Interviewer: The target is 7-cyano-7-deazaguanine synthase from Rhodospirillales.

Target sequence: MQENDKCLVLFSGGQDSSICLAWAIQNFKKTETIGFDYGQRHKIELESREKILASLRTTFPAWDYKLGKDHLHSIPTLGDISETALTRDVEITFAEGNLPNTFVPGRNLIFLTLAAVVAYRRNIRNIIMGVGEVDYSGYPDCREESVSAMESALNIGMDSKFVLHTPLMKLDKTEIWEMGYRIGGAVFTDIVIEYSHSCYLGDRNLRHDWGYGCGNCPACTLRAAGYEGYIEKTTRAPKILE

Starting minibinder: MRKIKLDKVKVKVEEVDILGKPFVNVDVELSNGSILLFQAESSLLNKKGIEWEFEDGDDKYVVRVYKDMSIELIKL

Here is the predicted structure of the unmutated complex.
């Protein structure tokens, strides 16, 4: 299998990365996944990763065939630096655009670097990440410009020909739901609803039409609003021409 | 993949495999950049074809997909 036929997806177990995974499965012959345990507050996202992958393999035999190895790597130092650098004497708040004030803007660059190391060792050129700038364009490591610069740095520094794919870059939250539906229909959309995680507070006790969460944090609010737009745009039945 | 444009409305049509069955995806990009997504099992094309109505502002359109996967985009 040639390098161009394979990809590695940064897969966190959130909604966006799950839809990127479906996009990657559609566009490549073989898809591997990578996730990071950096000491995040709760293990819900890690559990979501496992449930989503198991559900895809069981539900979509053609996707099961295309899904390869799942990589999970621990980097506790990143968690220590992130919390120590931002939370000392500062109350945790949520900025407009769904990120807490403890967010470290360079985290995606670290994840990309580690993903590139794994990809290099496995003869994979294509790396997929679920960043976007439409709903949260103020964060530097989510911008297309940052991803492009990183691609250049990785290729020069590793003497490689990586391609970084960001299929969600120009999509709003409604369009992200629509992409998942276009790729895997209602069945894939239901997997995303049941198993992917967005709630910053880790709440899985309350189920909404769009998934599980507290319903009130910026992540839940954005996901819910996107879902409403998606339902409005996808409920039209075709007329059969006789 | 087939594409057609009329005014500022852009339509893409492609076939995708969902659960071992072919489906037709129709992406309609409206003038404001919004995307409508229509989906139907390809077996529905066996008669003559299928169509969807939609709006872009005050304008009304029909997109048709025929058995041979050709497409029409019509302004009403």
């Amino acid at each position: 299998m040639q390098e161009n036929d394979k990809c590695l997806v940064l897969f966190s177990g959130g909604q966006d990365s799950s839809i990127c995974l479906a996009w990657a499965i559609q566009n490549f012959k073989k898809t591997e996944t990578i996730g990071f345990d950096y000491g995040q507050r709760h293990k819900i996202e890690l559990e979501s990763r496992e449930k989503i992958l198991a559900s895809l393999r069981t539900t979509f035999p053609a996707w099961d065939y295309k899904l390869g190895k799942d990589h999970l790597h621990s980097i506790p130092t990143l968690g220590d630096i992130s919390e120590t650098a931002l939370t000392r004497d500062v109350e945790i708040t949520f900025a407009e655009g769904n990120l807490p004030n403890t967010f470290v803007p360079g985290r995606n660059l670290i994840f990309l670097t580690l993903a590139a190391v794994v990809a290099y060792r496995r003869n994979i050129r294509n790396i997929i990440m679920g960043v976007g700038e439409v709903d949260y364009s103020g964060y530097p490591d989510c911008r297309e410009e940052s991803v492009s610069a990183m691609e250049s740095a990785l290729n020069i520094g590793m003497d490689s020909k990586f391609v970084l794919h960001t299929p969600l870059m120009k999509l709003d939250k409604t369009e992200i739901w629509e992409m998942g539906y276009r790729i895997g229909g209602a069945v894939f959309t239901d997997i995303v609803i049941e198993y992917s995680h967005s709630c910053y507070l880790g709440d899985r006790n309350l189920r909404h039409d769009w998934g599980y969460g507290c319903g009130n944090c910026p992540a839940c609010t954005l996901r819910a609003a996107g879902y409403e737009g998606y339902i409005e745009k996808t409920t039209r039945a075709p007329k059969i021409l006789e | 993949m087939r594409k057609i444009k009329l005014d500022k409305v852009k339509v893409k049509v492609e076939e995708v495999d969902i659960l071992g069955k072919p489906f037709v995806n129709v992406d309609v990009e409206l003038s404001n950049g919004s995307i409508l997504l229509f989906q139907a099992e390809s077996s529905l094309l066996n008669k003559k074809g299928i169509e969807w109505e939609f709006e872009d502002g005050d304008d009304k359109y029909v997109v048709r997909v025929y058995k041979d996967m050709s497409i029409e985009l019509i302004k009403l």

Designer: Every structure and effect described here comes from computational prediction rather than measurement.

Interviewer: The first trial changes the binder by Leu37Met/Phe54Leu/Arg64Lys/Tyr66Ala. What happens?

Designer: Leu37 rests against target Glu178, Tyr181, Arg182 and Thr234, and Arg64 against target Leu241. Phe54 and Tyr66 graze target Arg236 and Leu241, respectively. The variant underperforms in silico, so the starting design remains the template. No reliable pose emerges, and no single substitution can be blamed.

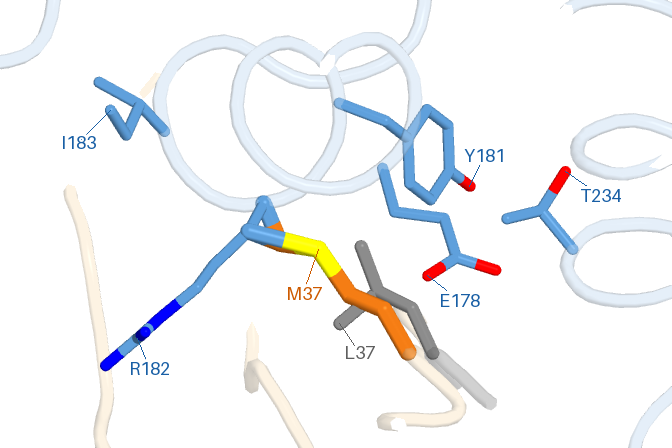
Leu37Met beside target Glu178, Tyr181, Arg182 and Thr234, with the old side chain gray, the new one orange and target residues blue. Dashes in these pictures mark polar contacts in a single prediction; some don't hold up in repeat predictions, and the text doesn't count them.

Interviewer: What about Ile4Val?

Designer: Ile4, in the binder's first strand, has no stable contact with the target. The variant is expected to be a stronger binder and becomes the template. Valine has none either, so contacts don't explain the gain.

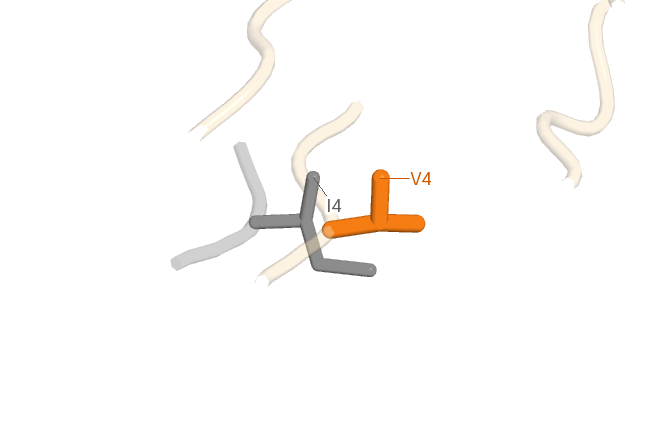
Ile4Val, with no target residue near enough to show.

Interviewer: And Val24Ile?

Designer: Val24, in strand three, makes no lasting target contact. This design outperforms the template in silico and replaces it. Isoleucine also stays off the interface, though its extra carbon might improve the binder's own packing.

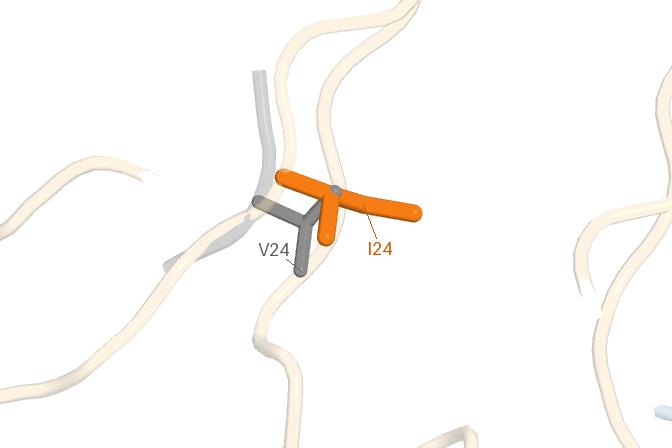
Val24Ile, with no target residue within drawing range.

Interviewer: How does Glu55Ala fare?

Designer: Glu55, in strand five, only brushes target Arg236. Predicted binding is about the same, and the template stays. Alanine loses that touch, which apparently contributes little here.

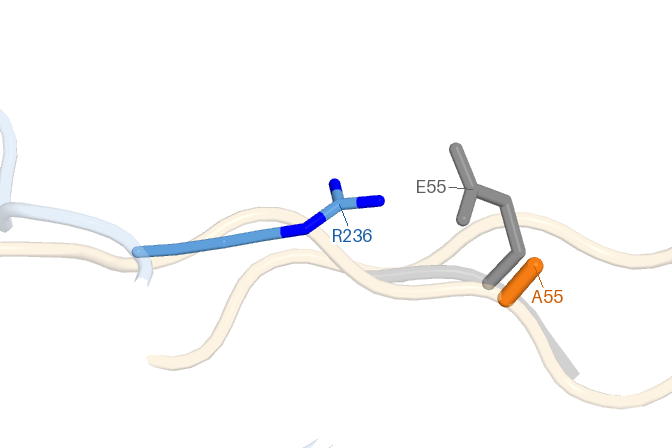
Glu55Ala near target Arg236.

Interviewer: What does Glu53Trp do on that strand?

Designer: The backbone of Glu53 hydrogen-bonds to target Arg236. The variant is expected to be a much weaker binder and is dropped. Tryptophan only skims that arginine, and the bond is gone, perhaps because the bulky ring shifts the backbone.

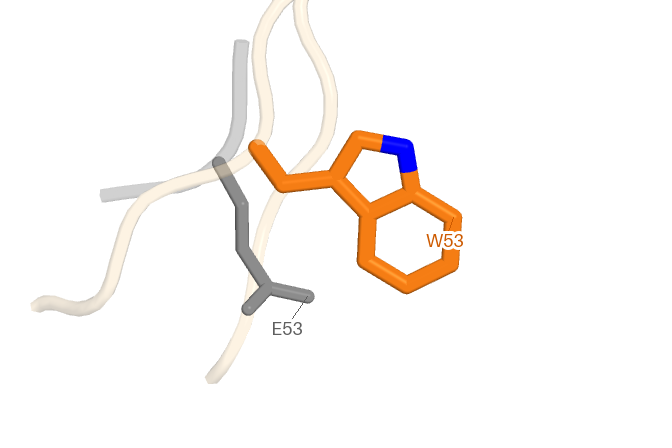
Glu53Trp, with no target residue drawn.

Interviewer: And Ile18Val?

Designer: Ile18, in strand two, lies against target Gly184. Valine underperforms by a wide margin in silico, so isoleucine stays. The complex has no dependable pose. Glycine has no side chain to meet the binder halfway, so the slightly shorter valine may leave a gap against the target helix.

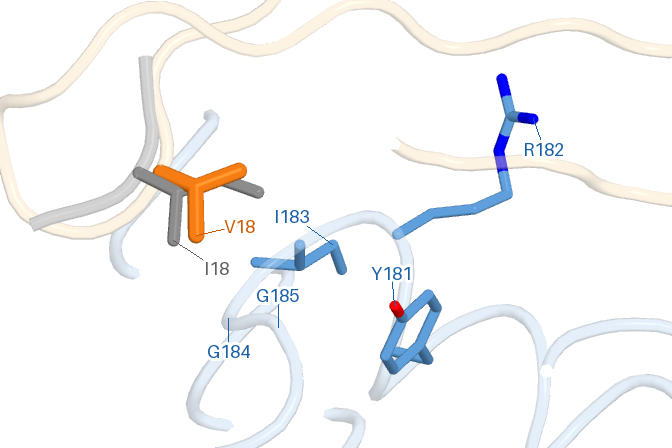
Ile18Val beside target Tyr181 through Gly185.

Interviewer: What comes of Ile35Thr?

Designer: Ile35, in strand four, lightly touches target Glu178 and Lys233. Threonine outperforms it in silico and joins the template. Those touches remain light, while binder Lys47 gains a salt bridge to target Glu242. A small polar residue may suit these charged surroundings better.

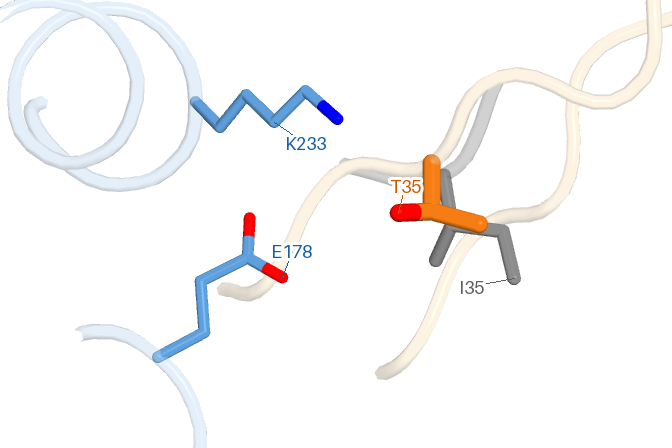
Ile35Thr near target Glu178 and Lys233.

Interviewer: How about Phe38Tyr?

Designer: Phe38, also in strand four, leans on target Arg236. The two designs perform about equally in silico, and phenylalanine stays. Tyrosine keeps the contact, and binder Trp52 gains a hydrogen bond to that arginine's backbone. Either aromatic ring seems to serve.

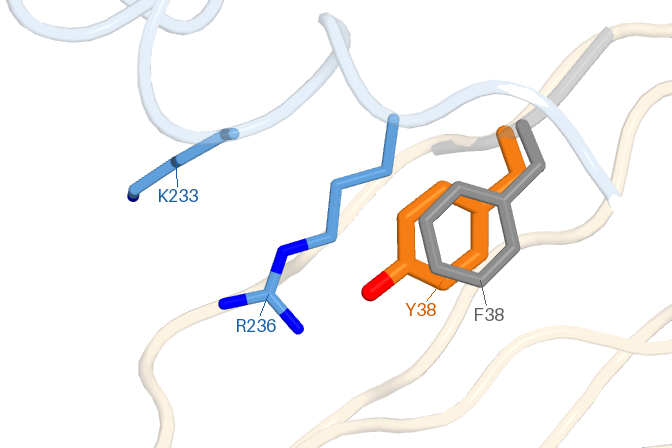
Phe38Tyr beside target Lys233 and Arg236.

Interviewer: What happens with Glu51Asp?

Designer: Glu51, in strand five, pairs backbone to backbone with target Lys239 and lies against both it and target Leu241. Expected binding is essentially unchanged, so the template stands. Aspartate keeps the pairing and the leucine contact. Nearby, binder Lys47 loses its salt bridge and Lys48 its backbone bond to target Leu241, but binder Leu44, Asn46 and Lys48 find new contacts along target Ile240 through Glu242, possibly compensating.

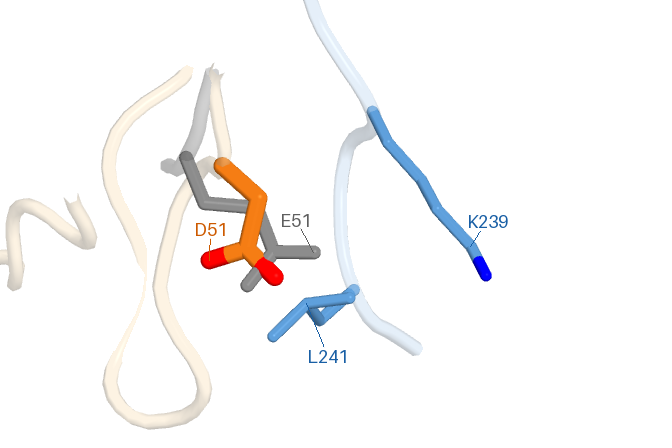
Glu51Asp beside target Lys239 and Leu241.

Interviewer: And Leu36Glu?

Designer: Leu36, in strand four, sits against target Lys233. The variant is expected to be a weaker binder and is set aside. Glutamate keeps that contact and adds a salt bridge to target Arg236, while binder Thr35 and Trp52 gain hydrogen bonds. However, binder Leu37 loses its backbone pairing with target Lys233, and binder Lys47 its salt bridge. Those losses may outweigh the additions.

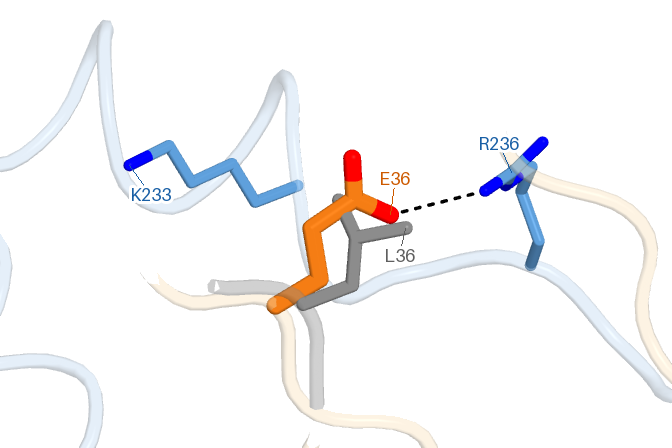
Leu36Glu beside target Lys233 and Arg236.

Interviewer: What of Asp27Glu/Leu37Gly/Gln39Glu/Lys48Glu?

Designer: Asp27 forms a salt bridge with target Arg182, Leu37 nestles against the target helices, Gln39 hydrogen-bonds to the backbone of target Tyr181, and Lys48 pairs with target Leu241. In silico, this combination underperforms severely and is discarded. It yields no trustworthy pose. Removing leucine's side chain and adding negative charge could both hurt, but the trial cannot separate them.

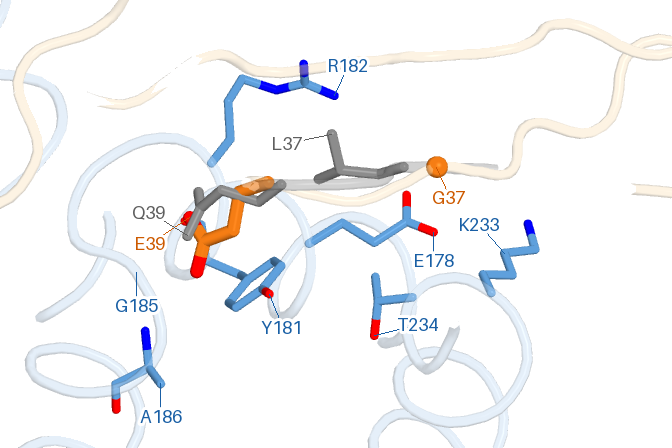
Leu37Gly/Gln39Glu laid onto the earlier design's pose, near target Glu178, Tyr181, Arg182 and Thr234.

Interviewer: And Asn25Asp/Leu37Phe/Lys47Ser/Glu55Lys?

Designer: Asn25 hydrogen-bonds to the backbone of target Arg182, beside the patch that Leu37 covers. Lys47 bridges to target Glu242, and Glu55 grazes target Arg236. A weaker binder is expected, so the template holds. Phenylalanine keeps most of leucine's contacts, except target Glu178, while the other new residues disengage. Binder Gln39 and Lys48 also lose hydrogen bonds. Aspartate cannot donate a hydrogen bond as asparagine's amide does, which is one possible contributor.

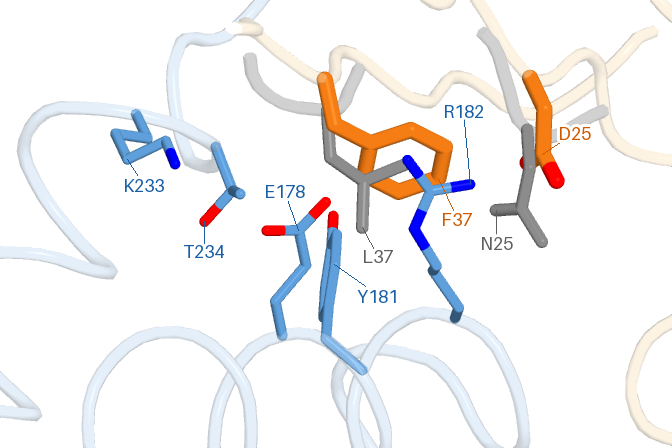
Asn25Asp/Leu37Phe near target Glu178, Tyr181, Arg182, Lys233 and Thr234.

Interviewer: How does Glu51Ile compare?

Designer: Glu51 still lies along target Lys239 and Leu241. Isoleucine underperforms in silico and isn't kept. Backbone pairing with the lysine survives, and contacts shift much as with aspartate, but binder Arg64 also leaves target Leu241. Since aspartate is tolerated, negative charge may help here, perhaps by positioning that arginine.

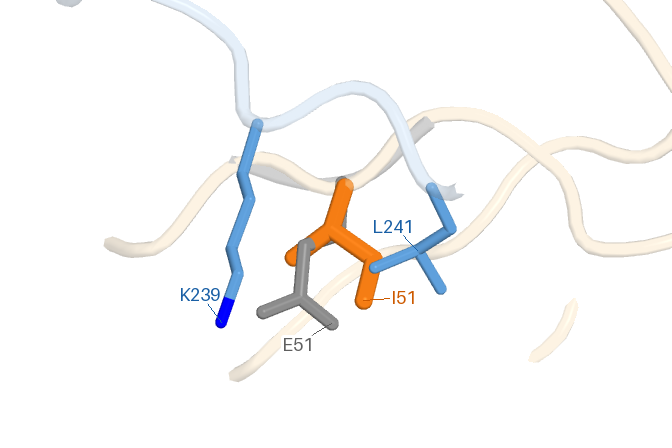
Glu51Ile beside target Lys239 and Leu241.

Interviewer: What about its neighbor, with Trp52Glu?

Designer: Trp52 rests on target Arg236 and Pro238. This variant is expected to be a far weaker binder, so tryptophan stays. Glutamate merely brushes target Ala237, Pro238 and Lys239. Binder Glu51 gains a salt bridge to that lysine, which apparently cannot replace the broad ring's packing.

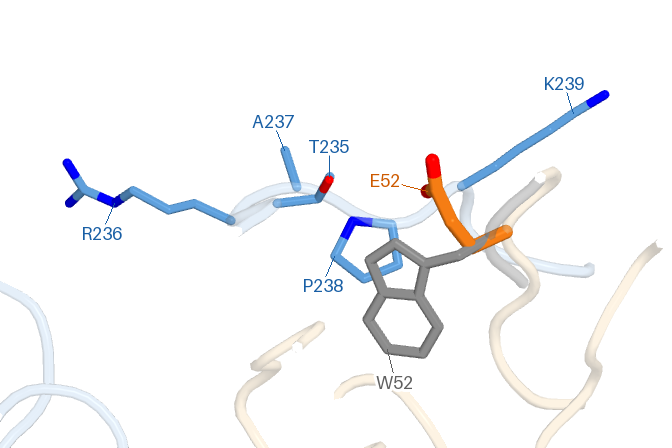
Trp52Glu beside target Thr235 through Lys239.

Interviewer: What does Asp17Lys/Leu19Tyr/Phe38Leu/Gln39Met do?

Designer: Asp17 skims target Ile183, and the loop residue Leu19 tucks against target Thr59, Phe60 and Val187. Phe38 and Gln39 meet target Arg236 and Tyr181, respectively. The set greatly underperforms in silico and is dropped. Without a credible pose, the cause is uncertain, though crowding by tyrosine, a lost aromatic ring and a lost amide are all candidates.

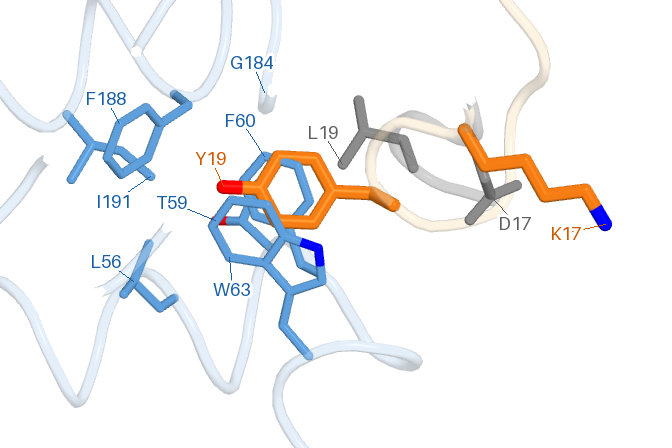
Asp17Lys/Leu19Tyr laid onto the earlier design's pose, near target Thr59, Phe60, Trp63 and Gly184.

Interviewer: And Leu19Ile alone?

Designer: Leu19 occupies that same largely nonpolar patch. The variant roughly matches the template in silico and isn't adopted. Isoleucine loses target Thr59 but retains Phe60 and Val187, suggesting that these hydrophobic partners matter more.

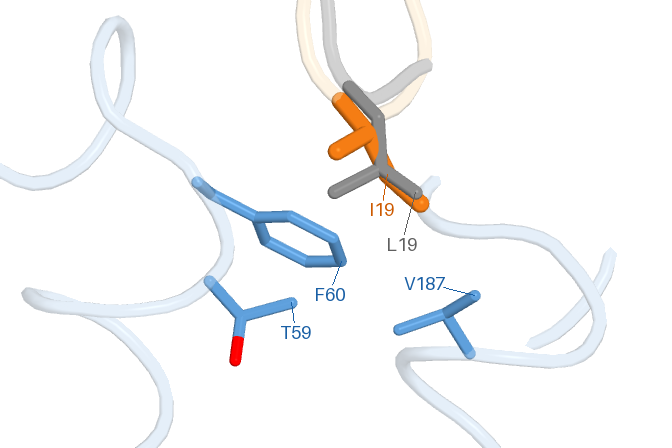
Leu19Ile beside target Thr59, Phe60 and Val187.

Interviewer: How does Asn32Asp/Leu45Pro/Asn46Gly/Lys60Val fare?

Designer: Lys60 is in strand six and the others are in loops, none in steady contact with the target. The result is expected to be a much stronger binder and becomes the template. The new residues also stay off the interface, but binder Lys47 now rests on target Ile240, and binder Glu55 forms a salt bridge with target Arg236. Proline and glycine may favor a turn that positions strand five, although no substitution can be credited individually.

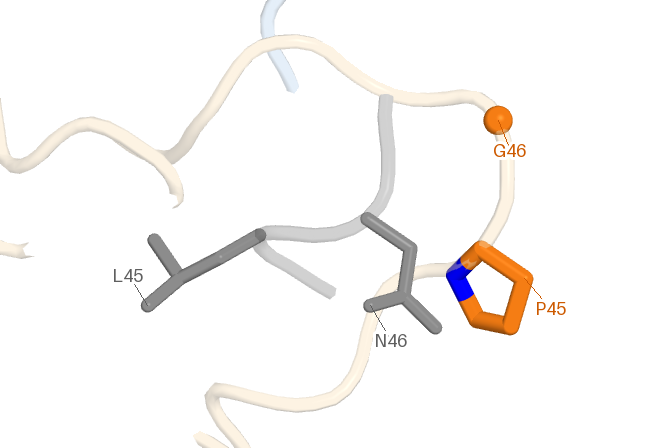
Leu45Pro/Asn46Gly, with the old binder laid onto the new pose and no target residue close enough to show.

Interviewer: Which design is best overall?

Designer: That one, which carries Ile4Val/Val24Ile/Asn32Asp/Ile35Thr/Leu45Pro/Asn46Gly/Lys60Val and far outperforms the starting design in silico, with a confidently predicted interface.

Its sequence: MRKVKLDKVKVKVEEVDILGKPFINVDVELSDGSTLLFQAESSLPGKKGIEWEFEDGDDVYVVRVYKDMSIELIKL

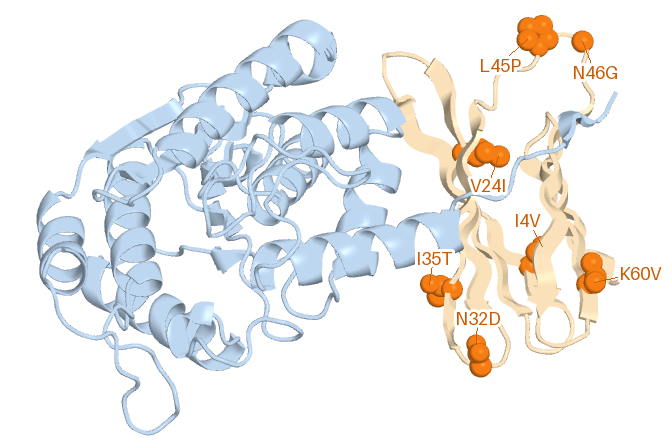
The final complex, with the target pale blue, the binder pale orange and side chains that differ from the start as orange spheres.

Interviewer: What does this target want from a binder?

Designer: The predictions favor aliphatic side chains against the target's helical face: binder Ile18 on target Gly184, leucine or isoleucine at binder position 19 against target Phe60 and Val187, and binder Leu37 beside target Tyr181 and Arg182. Around these, the binder's Asn25 and Gln39 amides bond to the target backbone, and its Asp27 pairs with target Arg182. Support for those polar residues and Leu37 is less direct, since they change only in combinations.

Along the target's tail, the predictions favor backbone pairing through binder Lys48, Gly49 and Glu51, an acidic side chain at position 51, and aromatic rings against target Arg236, namely binder Trp52 and phenylalanine or tyrosine at 38. They argue against shortening binder Ile18, placing glutamate at 36 or 52, or introducing isoleucine at 51 or tryptophan at 53. The predicted gains come from keeping the main contact residues and adjusting the scaffold around them.